Edits to a minibinder against the methyltransferase RsmD

The target is 16S rRNA (guanine(966)-N(2))-methyltransferase RsmD from an Actinomycetota bacterium.

Target sequence: MRVISGTAKGRRLSAPKGQKVRPTADRVKESLFNILGNRVTGAKVLDLYAGTGALGIEALSRGAASAFIVDNDVMSVEIINRNLVATKLEQSATVWRQSSLHALDRLMHEKEAFDLIFLDPPYRINKSELEVVMGKAAECLSMRGLMILEHQSGLLALEMIENLNSVDERRYGDTVLSLFEKREN

Starting 66-residue binder: QIDESKLSEEFRKLLKRLKKAFKEKDIEEAFAIALFMLQNFKEDGEDSKVAKELYKKFKELREKAQ

A model of the two together, with the target as the first chain:
């Protein structure tokens, strides 16, 4: 896996030991950021279940103003910081070792709003837990912001998402990217 | 210089890994660990104090290594 474009283009990203990064991967990431286009420039980014930090780092490399990069796993967070240092993007990032729910509670209390929110939860996540995470993340979404959920095809029912409108869906084999915006009233 | 008896267990584990990275001449890894410490140990106390000192030290070392 590598950074596709921007100031860190071509830089390799480290992955956890004993597992190869399943590149969802350079092709999927390239397609996503083509869809996002100029929304990335100057964006405030939240990367939940970040893993290696690949999505948040790609956004920063392409000109995002800042990124909060969150993962609960200590090895993932150390890899995220290693990748930020290797790409020289650490000054634009805040890395938290926390659950997504705890991070969202803190961000909601601080009244933070994000232009792009990436969600890549484990495929075994409980549906009602994911619904809560997405509901809280929607409260942190700016008025014109986008939430991007990475999931397996056939696993999620979009109707469980009350405060969000689905605006796009792209399929890459077993991987699906679902894009949402805040529901207007 | 560092009084480890006042550090939390979680912080001491990270400090051990940072010292190993430094001994192995992996300045970027040591800096990455110091950055993690700075960002995730902010409560007033010895952890926070040491984290700030380590970040400053390894930021300088990384800049010199470039």
């Amino acid at each position: 896996m590598r950074v596709i474009s921007g100031t860190a283009k071509g830089r390799r990203l480290s992955a956890p030991k004993g597992q190869k990064v399943r590149p969802t991967a350079d092709r999927v990431k390239e397609s996503l950021f083509n869809i996002l286009g100029n929304r990335v420039t100057g964006a405030k980014v939240l990367d939940l279940y970040a893993g290696t930090g690949a999505l948040g780092i790609e956004a920063l490399s392409r000109g995002a103003a800042s990124a909060f990069i969150v993962d609960n796993d200590v090895m993932s967070v150390e890899i995220i910081n290693r990748n930020l240092v290797a790409t020289k993007l650490e000054q634009s990032a805040t890395v938290w070792r926390q659950s997504s729910l705890h991070a969202l509670d803190r961000l909601m209390h601080e009244k933070e709003a994000f232009d792009l929110i990436f969600l890549d939860p484990p495929y075994r996540i409980n549906k009602s837990e994911l619904e809560v995470v997405m509901g809280k993340a929607a409260e942190c979404l700016s008025m014109r912001g986008l939430m991007i959920l990475e999931h397996q095809s056939g696993l999620l029912a979009l109707e469980m998402i009350e405060n969000l409108n689905s605006v796009d869906e792209r399929r890459y084999g077993d991987t699906v990217l679902s894009l949402f915006e805040k529901r207007e009233n | 210089q560092i009084d480890e008896s006042k550090l939390s267990e979680e912080f001491r584990k990270l400090l051990k890994r940072l010292k190993k990275a430094f001994k192995e001449k992996d300045i970027e890894e040591a800096f990455a660990i110091a950055l993690f410490m700075l960002q995730n140990f902010k409560e007033d106390g010895e952890d926070s104090k040491v984290a700030k000192e380590l970040y400053k030290k390894f930021k300088e070392l990384r800049e010199k290594a470039q």

All structures and changes in binding described here come from computation, not from measurement.

The first mutant changes the binder's Asn40 to Tyr and Arg62 to Asn, and is predicted to bind more weakly than the starting design. Asn40, in a loop, only grazes the target, but Arg62 in helix 3 forms a salt bridge with target Glu90 and a hydrogen bond to the Val85 backbone. Short, neutral Asn cannot replace that salt bridge, a plausible cost, though the mutant's pose is uncertain.

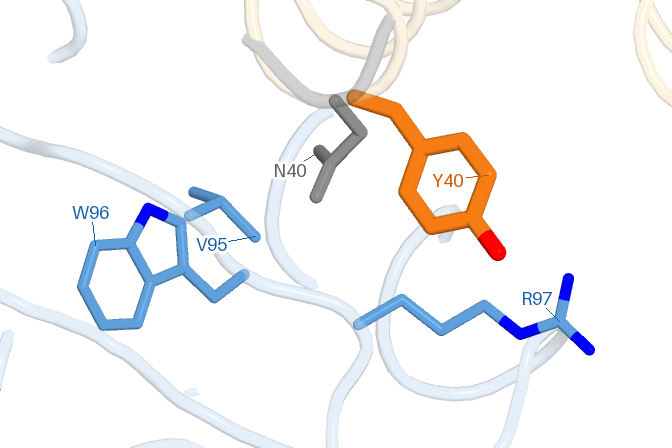
Asn40 to Tyr, overlaid on the earlier pose near Val95, Trp96 and Arg97, with the old side chain gray, the new one orange and target residues blue. These views use one predicted model apiece and draw its polar contacts as dashes; the text follows the consensus of the predictions, so the two can differ.

With Glu10 to Asn and Asn40 to Arg, predicted binding is much weaker. No reliable pose emerges, but the edits remove helix 1's salt bridge to target Arg97 and put a positive charge near that arginine, which may repel it.

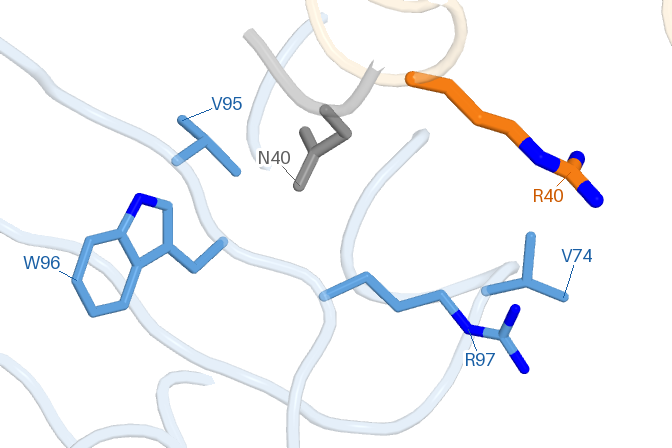
Asn40 to Arg, with target Val74, Val95, Trp96 and Arg97.

Arg17 to Leu with Ala32 to Gly is predicted to bind much more weakly and cannot be placed with confidence. Leu cannot keep Arg17's salt bridge to target Glu78. Gly removes the methyl group resting against target Asn81 and Val85, and may also loosen helix 2.

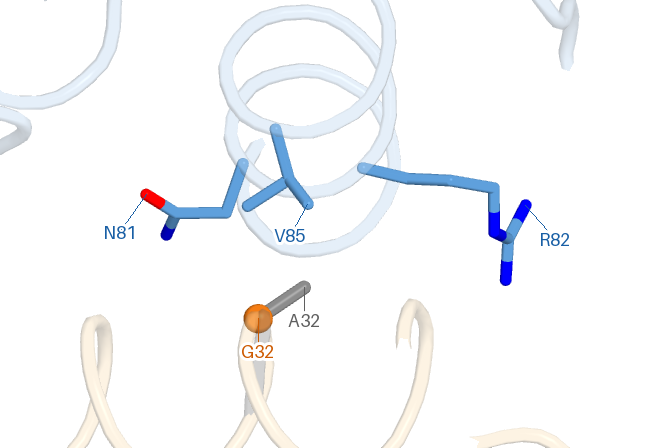
Ala32 to Gly, overlaid on the earlier pose beside target Asn81, Arg82 and Val85.

Changing Leu14 to Arg and Gln39 to Ile also gives much weaker predicted binding, with no dependable pose. Leu14 in helix 1 hardly reaches the target. Gln39 in helix 2 lies against target Val95 and hydrogen-bonds to the Ala93 backbone, a bond that an Ile side chain cannot make.

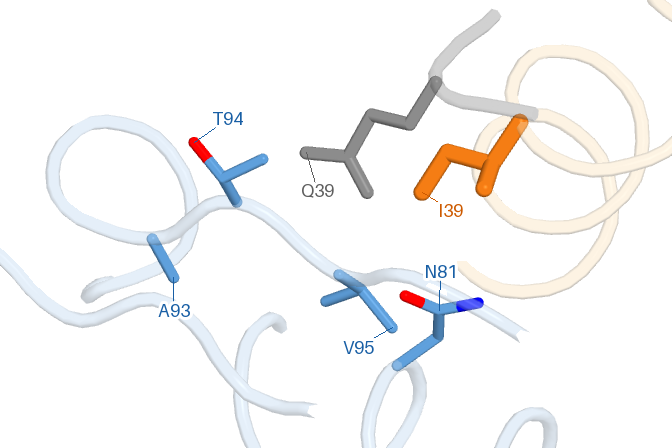
Gln39 to Ile, with target Asn81, Ala93, Thr94 and Val95.

The mutant with Glu28 to Thr and Lys59 to Arg is predicted to bind much more tightly and becomes the running best, carrying both edits forward. In helix 2, Glu28 leans on target Val85, whereas Thr28 sits against Arg82 and Ala86. In helix 3, Lys59 only brushes target Gln91, while Arg59 packs against it and donates a hydrogen bond. Either closer fit could contribute. Binder Asp26 also gains a salt bridge to Arg82, and Arg62 settles against Lys88. The binder loses the contacts from Glu10 to Arg97, Phe31 to Glu90 and Tyr55 to Gln91, so these appear dispensable.

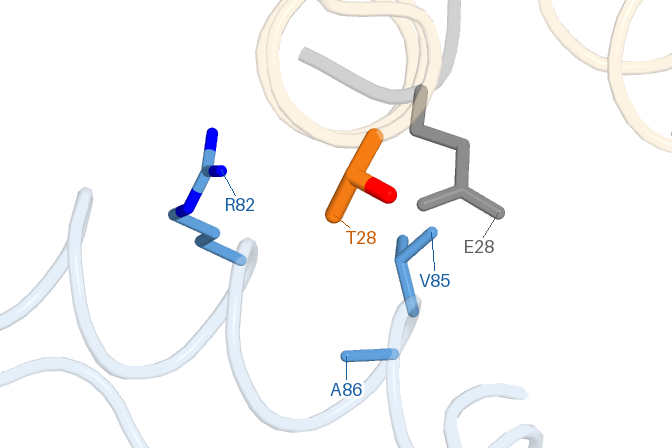
Glu28 to Thr, with target Arg82, Val85 and Ala86.

Against this running best, Arg17 to Met with Arg62 to Tyr is predicted to bind much more weakly. The pose is unresolved, but neither neutral replacement can form a salt bridge, which suggests that pairing with target Glu78, Glu90 or both matters.

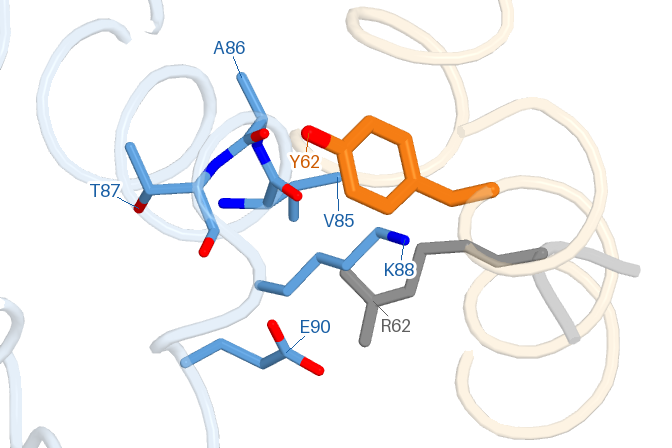
Arg62 to Tyr, overlaid on the earlier pose near target Val85, Lys88 and Glu90.

Phe31 to Trp and Leu35 to Phe together make predicted binding much weaker. The original helix 2 residues lie against target Val85 and Asn81, respectively. The larger rings may crowd this surface, although no trustworthy pose confirms it.

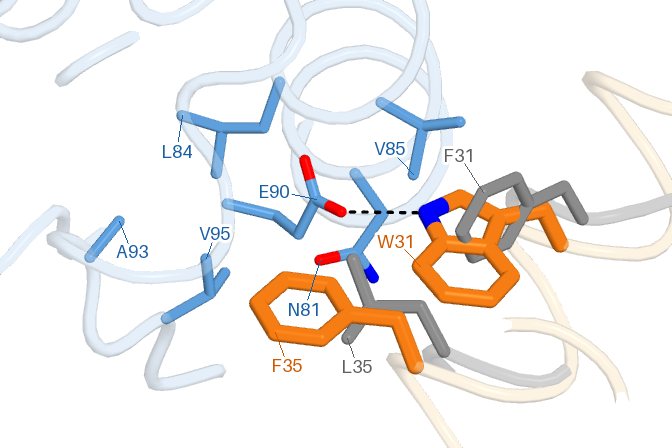
Leu35 to Phe and Phe31 to Trp, with target residues including Asn81, Val85 and Glu90.

A mutant combining Arg17 to Lys and Glu29 to Trp is predicted to bind more weakly. Lys17 retains the salt bridge to target Glu78. Trp29, in helix 2, trades the salt bridge to target Arg82 for packing against Glu78 and Arg82. That trade may be the cost, though Lys could also be a poorer partner than Arg.

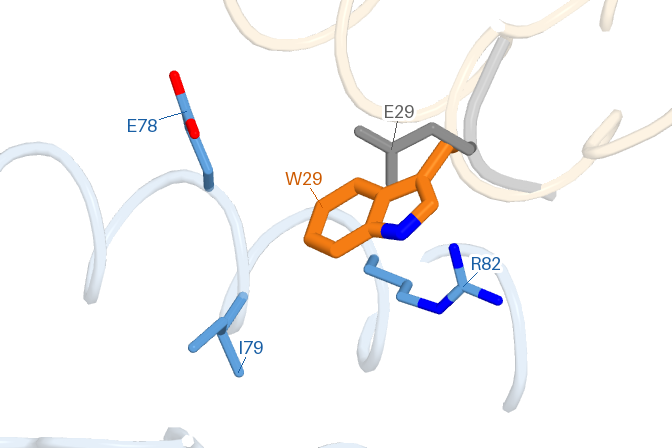
Glu29 to Trp, with target Glu78, Ile79 and Arg82.

For Glu29 to Phe with Phe31 to Gln, the prediction is much weaker binding and no settled pose. The charge facing target Arg82 is again removed, and a polar amide replaces the ring covering Val85, probably a poor match for that hydrophobic side chain.

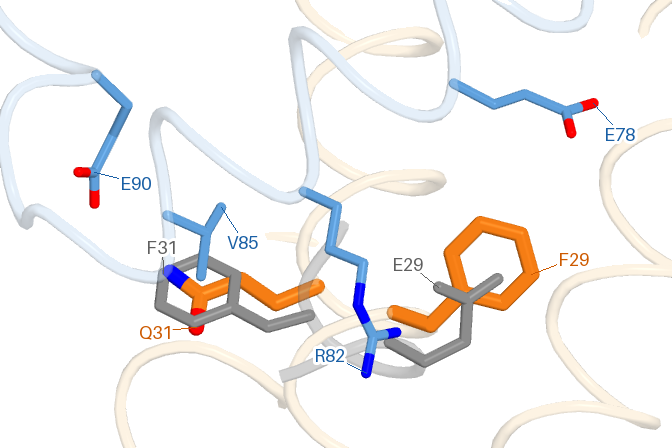
Phe31 to Gln and Glu29 to Phe, with target Glu78, Arg82, Val85 and Glu90.

Glu29 to Ile with Gln66 to Lys is likewise predicted to bind much more weakly, in an uncertain pose. Gln66, at the binder's C-terminus, only skims target Lys88, so the lost salt bridge to Arg82 is the likelier cause, although repulsion between the lysines is possible.

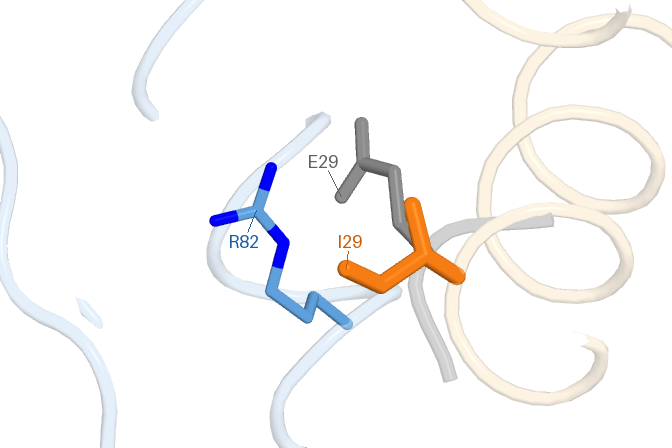
Glu29 to Ile, with target Arg82.

When Leu35 changes to Asn and Tyr55 to Asn, the mutant is predicted to bind much more weakly and has no clear placement. Leu35 rests on target Asn81, while Tyr55 in helix 3 now scarcely meets Glu90 and Gln91. Smaller polar residues may weaken packing at the interface or within the binder.

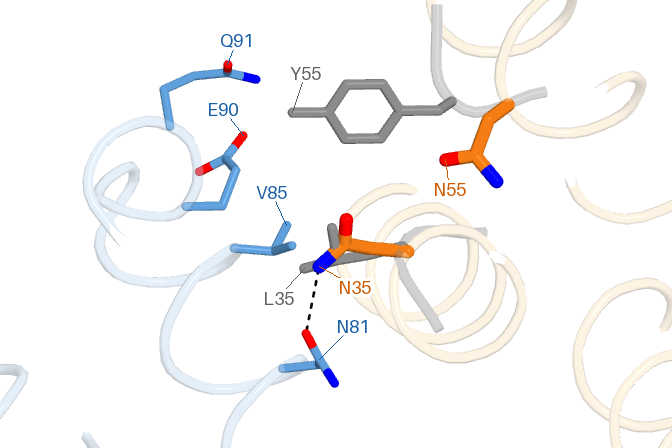
Leu35 to Asn and Tyr55 to Asn, with target Asn81, Val85, Glu90 and Gln91.

Phe31 to Tyr with Arg62 to Tyr yields much weaker predicted binding. Tyr31 stays on target Val85 and adds a hydrogen bond to Glu90. Tyr62 still bonds to the Val85 backbone but loses the Glu90 salt bridge and the contact with Lys88, and the hydrogen bond to target Gln91 passes from Arg59 to Tyr55. Neutral hydrogen bonds seem not to make up for the charge pair.

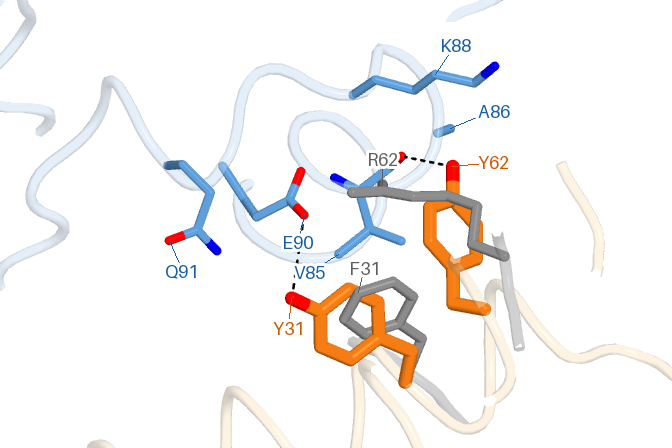
Arg62 to Tyr and Phe31 to Tyr, with target residues including Val85, Lys88, Glu90 and Gln91.

The mutant carrying Asp26 to Lys and Arg62 to Gln is predicted to bind much more weakly. In the loop before helix 2, Asp26 pairs with target Arg82, whereas Lys26 finds no stable partner. Thr28 and Glu29 also lose hold of Arg82, perhaps because the like charge pushes it away. Gln62 keeps the contacts with target Val85 and Lys88 but forfeits the Glu90 salt bridge.

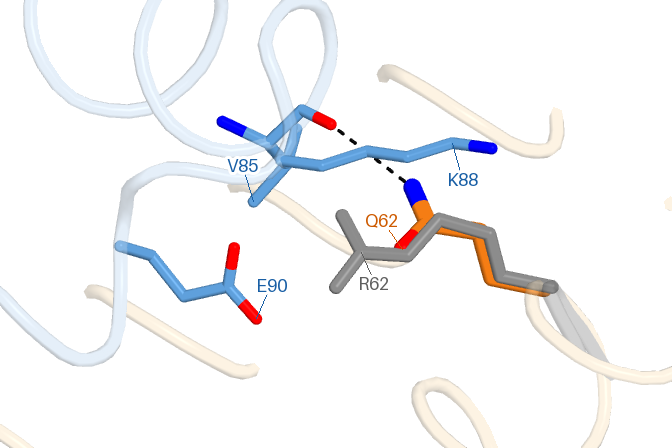
Arg62 to Gln, with target Val85, Lys88 and Glu90.

Predicted binding is weaker for Arg17 to Lys with Gln39 to Asn. This time Lys17 does not hold target Glu78. Gln39 hydrogen-bonds to target Asn81 in the running best, but Asn39 makes no lasting contact, possibly because it is too short. Binder Phe36 also leaves target Val74.

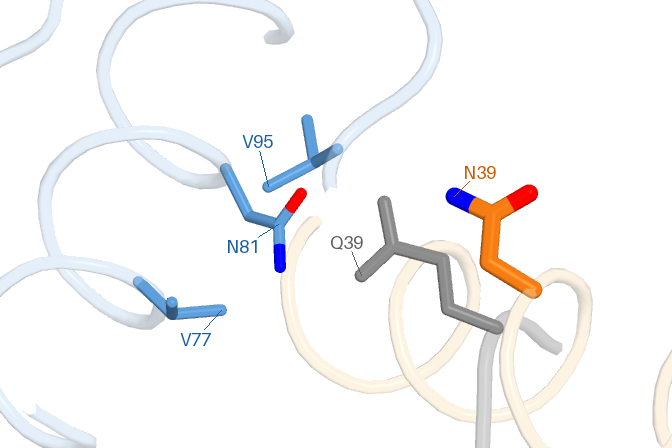
Gln39 to Asn, with target Val77, Asn81 and Val95.

With Glu9 to Pro and Gln39 to His, the mutant is predicted to bind more tightly, and both edits are kept. Position 9, in helix 1, has no steady contact with the target either way. His39 exchanges the bond to target Asn81 for packing on Thr94 and a hydrogen bond to the Val95 backbone. Binder Thr28, Phe31 and Phe36 also gain contacts with Val85, Glu90 and Arg97, respectively. A ring that both packs and bonds against this strand may explain the gain, though Pro9 could act indirectly.

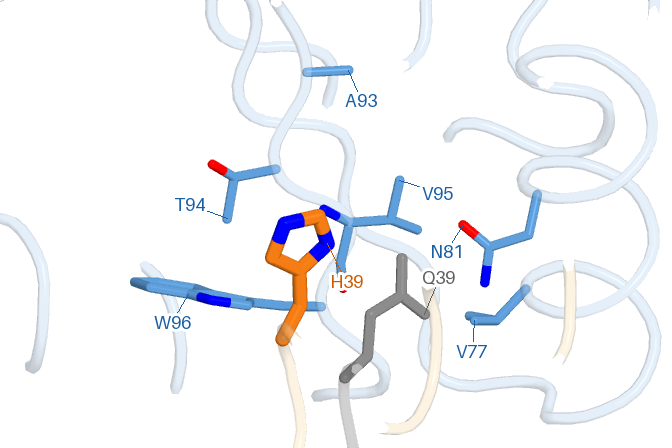
Gln39 to His, with target residues including Asn81, Thr94 and Val95.

This mutant is the best overall. It carries Pro9, Thr28, His39 and Arg59, has a confidently modelled interface and is predicted to bind much more tightly than the starting design.

Final sequence: QIDESKLSPEFRKLLKRLKKAFKEKDITEAFAIALFMLHNFKEDGEDSKVAKELYKKFRELREKAQ

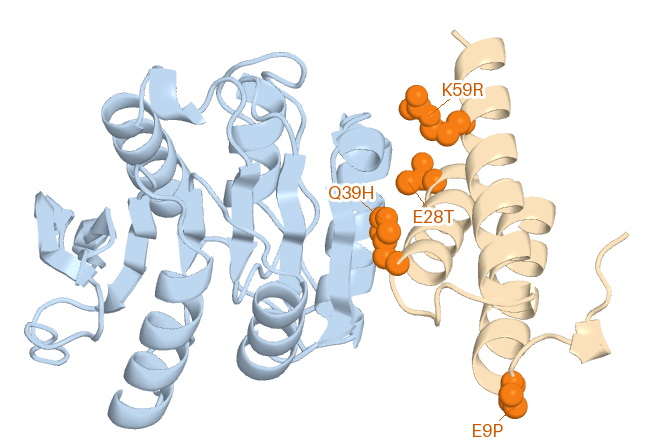
The final complex, with the target pale blue, the binder pale orange and side chains that differ from the start as orange spheres.

Since every mutant pairs two edits, preferences at single positions remain inferences. The predictions favor complementary charges along the target's helical surface: Arg17 for Glu78, Asp26 and Glu29 for Arg82, and Arg59 and Arg62 around Glu90 and Gln91. Between them, they favor compact Thr28 and Ala32 and hydrophobic Phe31, Leu35 and Phe36, covering target Val74, Val77, Asn81 and Val85. At the target strand, they favor His39 and Asn40, which hydrogen-bond to its backbone. They disfavor neutralizing or reversing the paired charges, shortening Arg17 to Lys, putting larger or more polar residues at 31 and 35, and using Ile or Asn at 39 or Tyr or Arg at 40.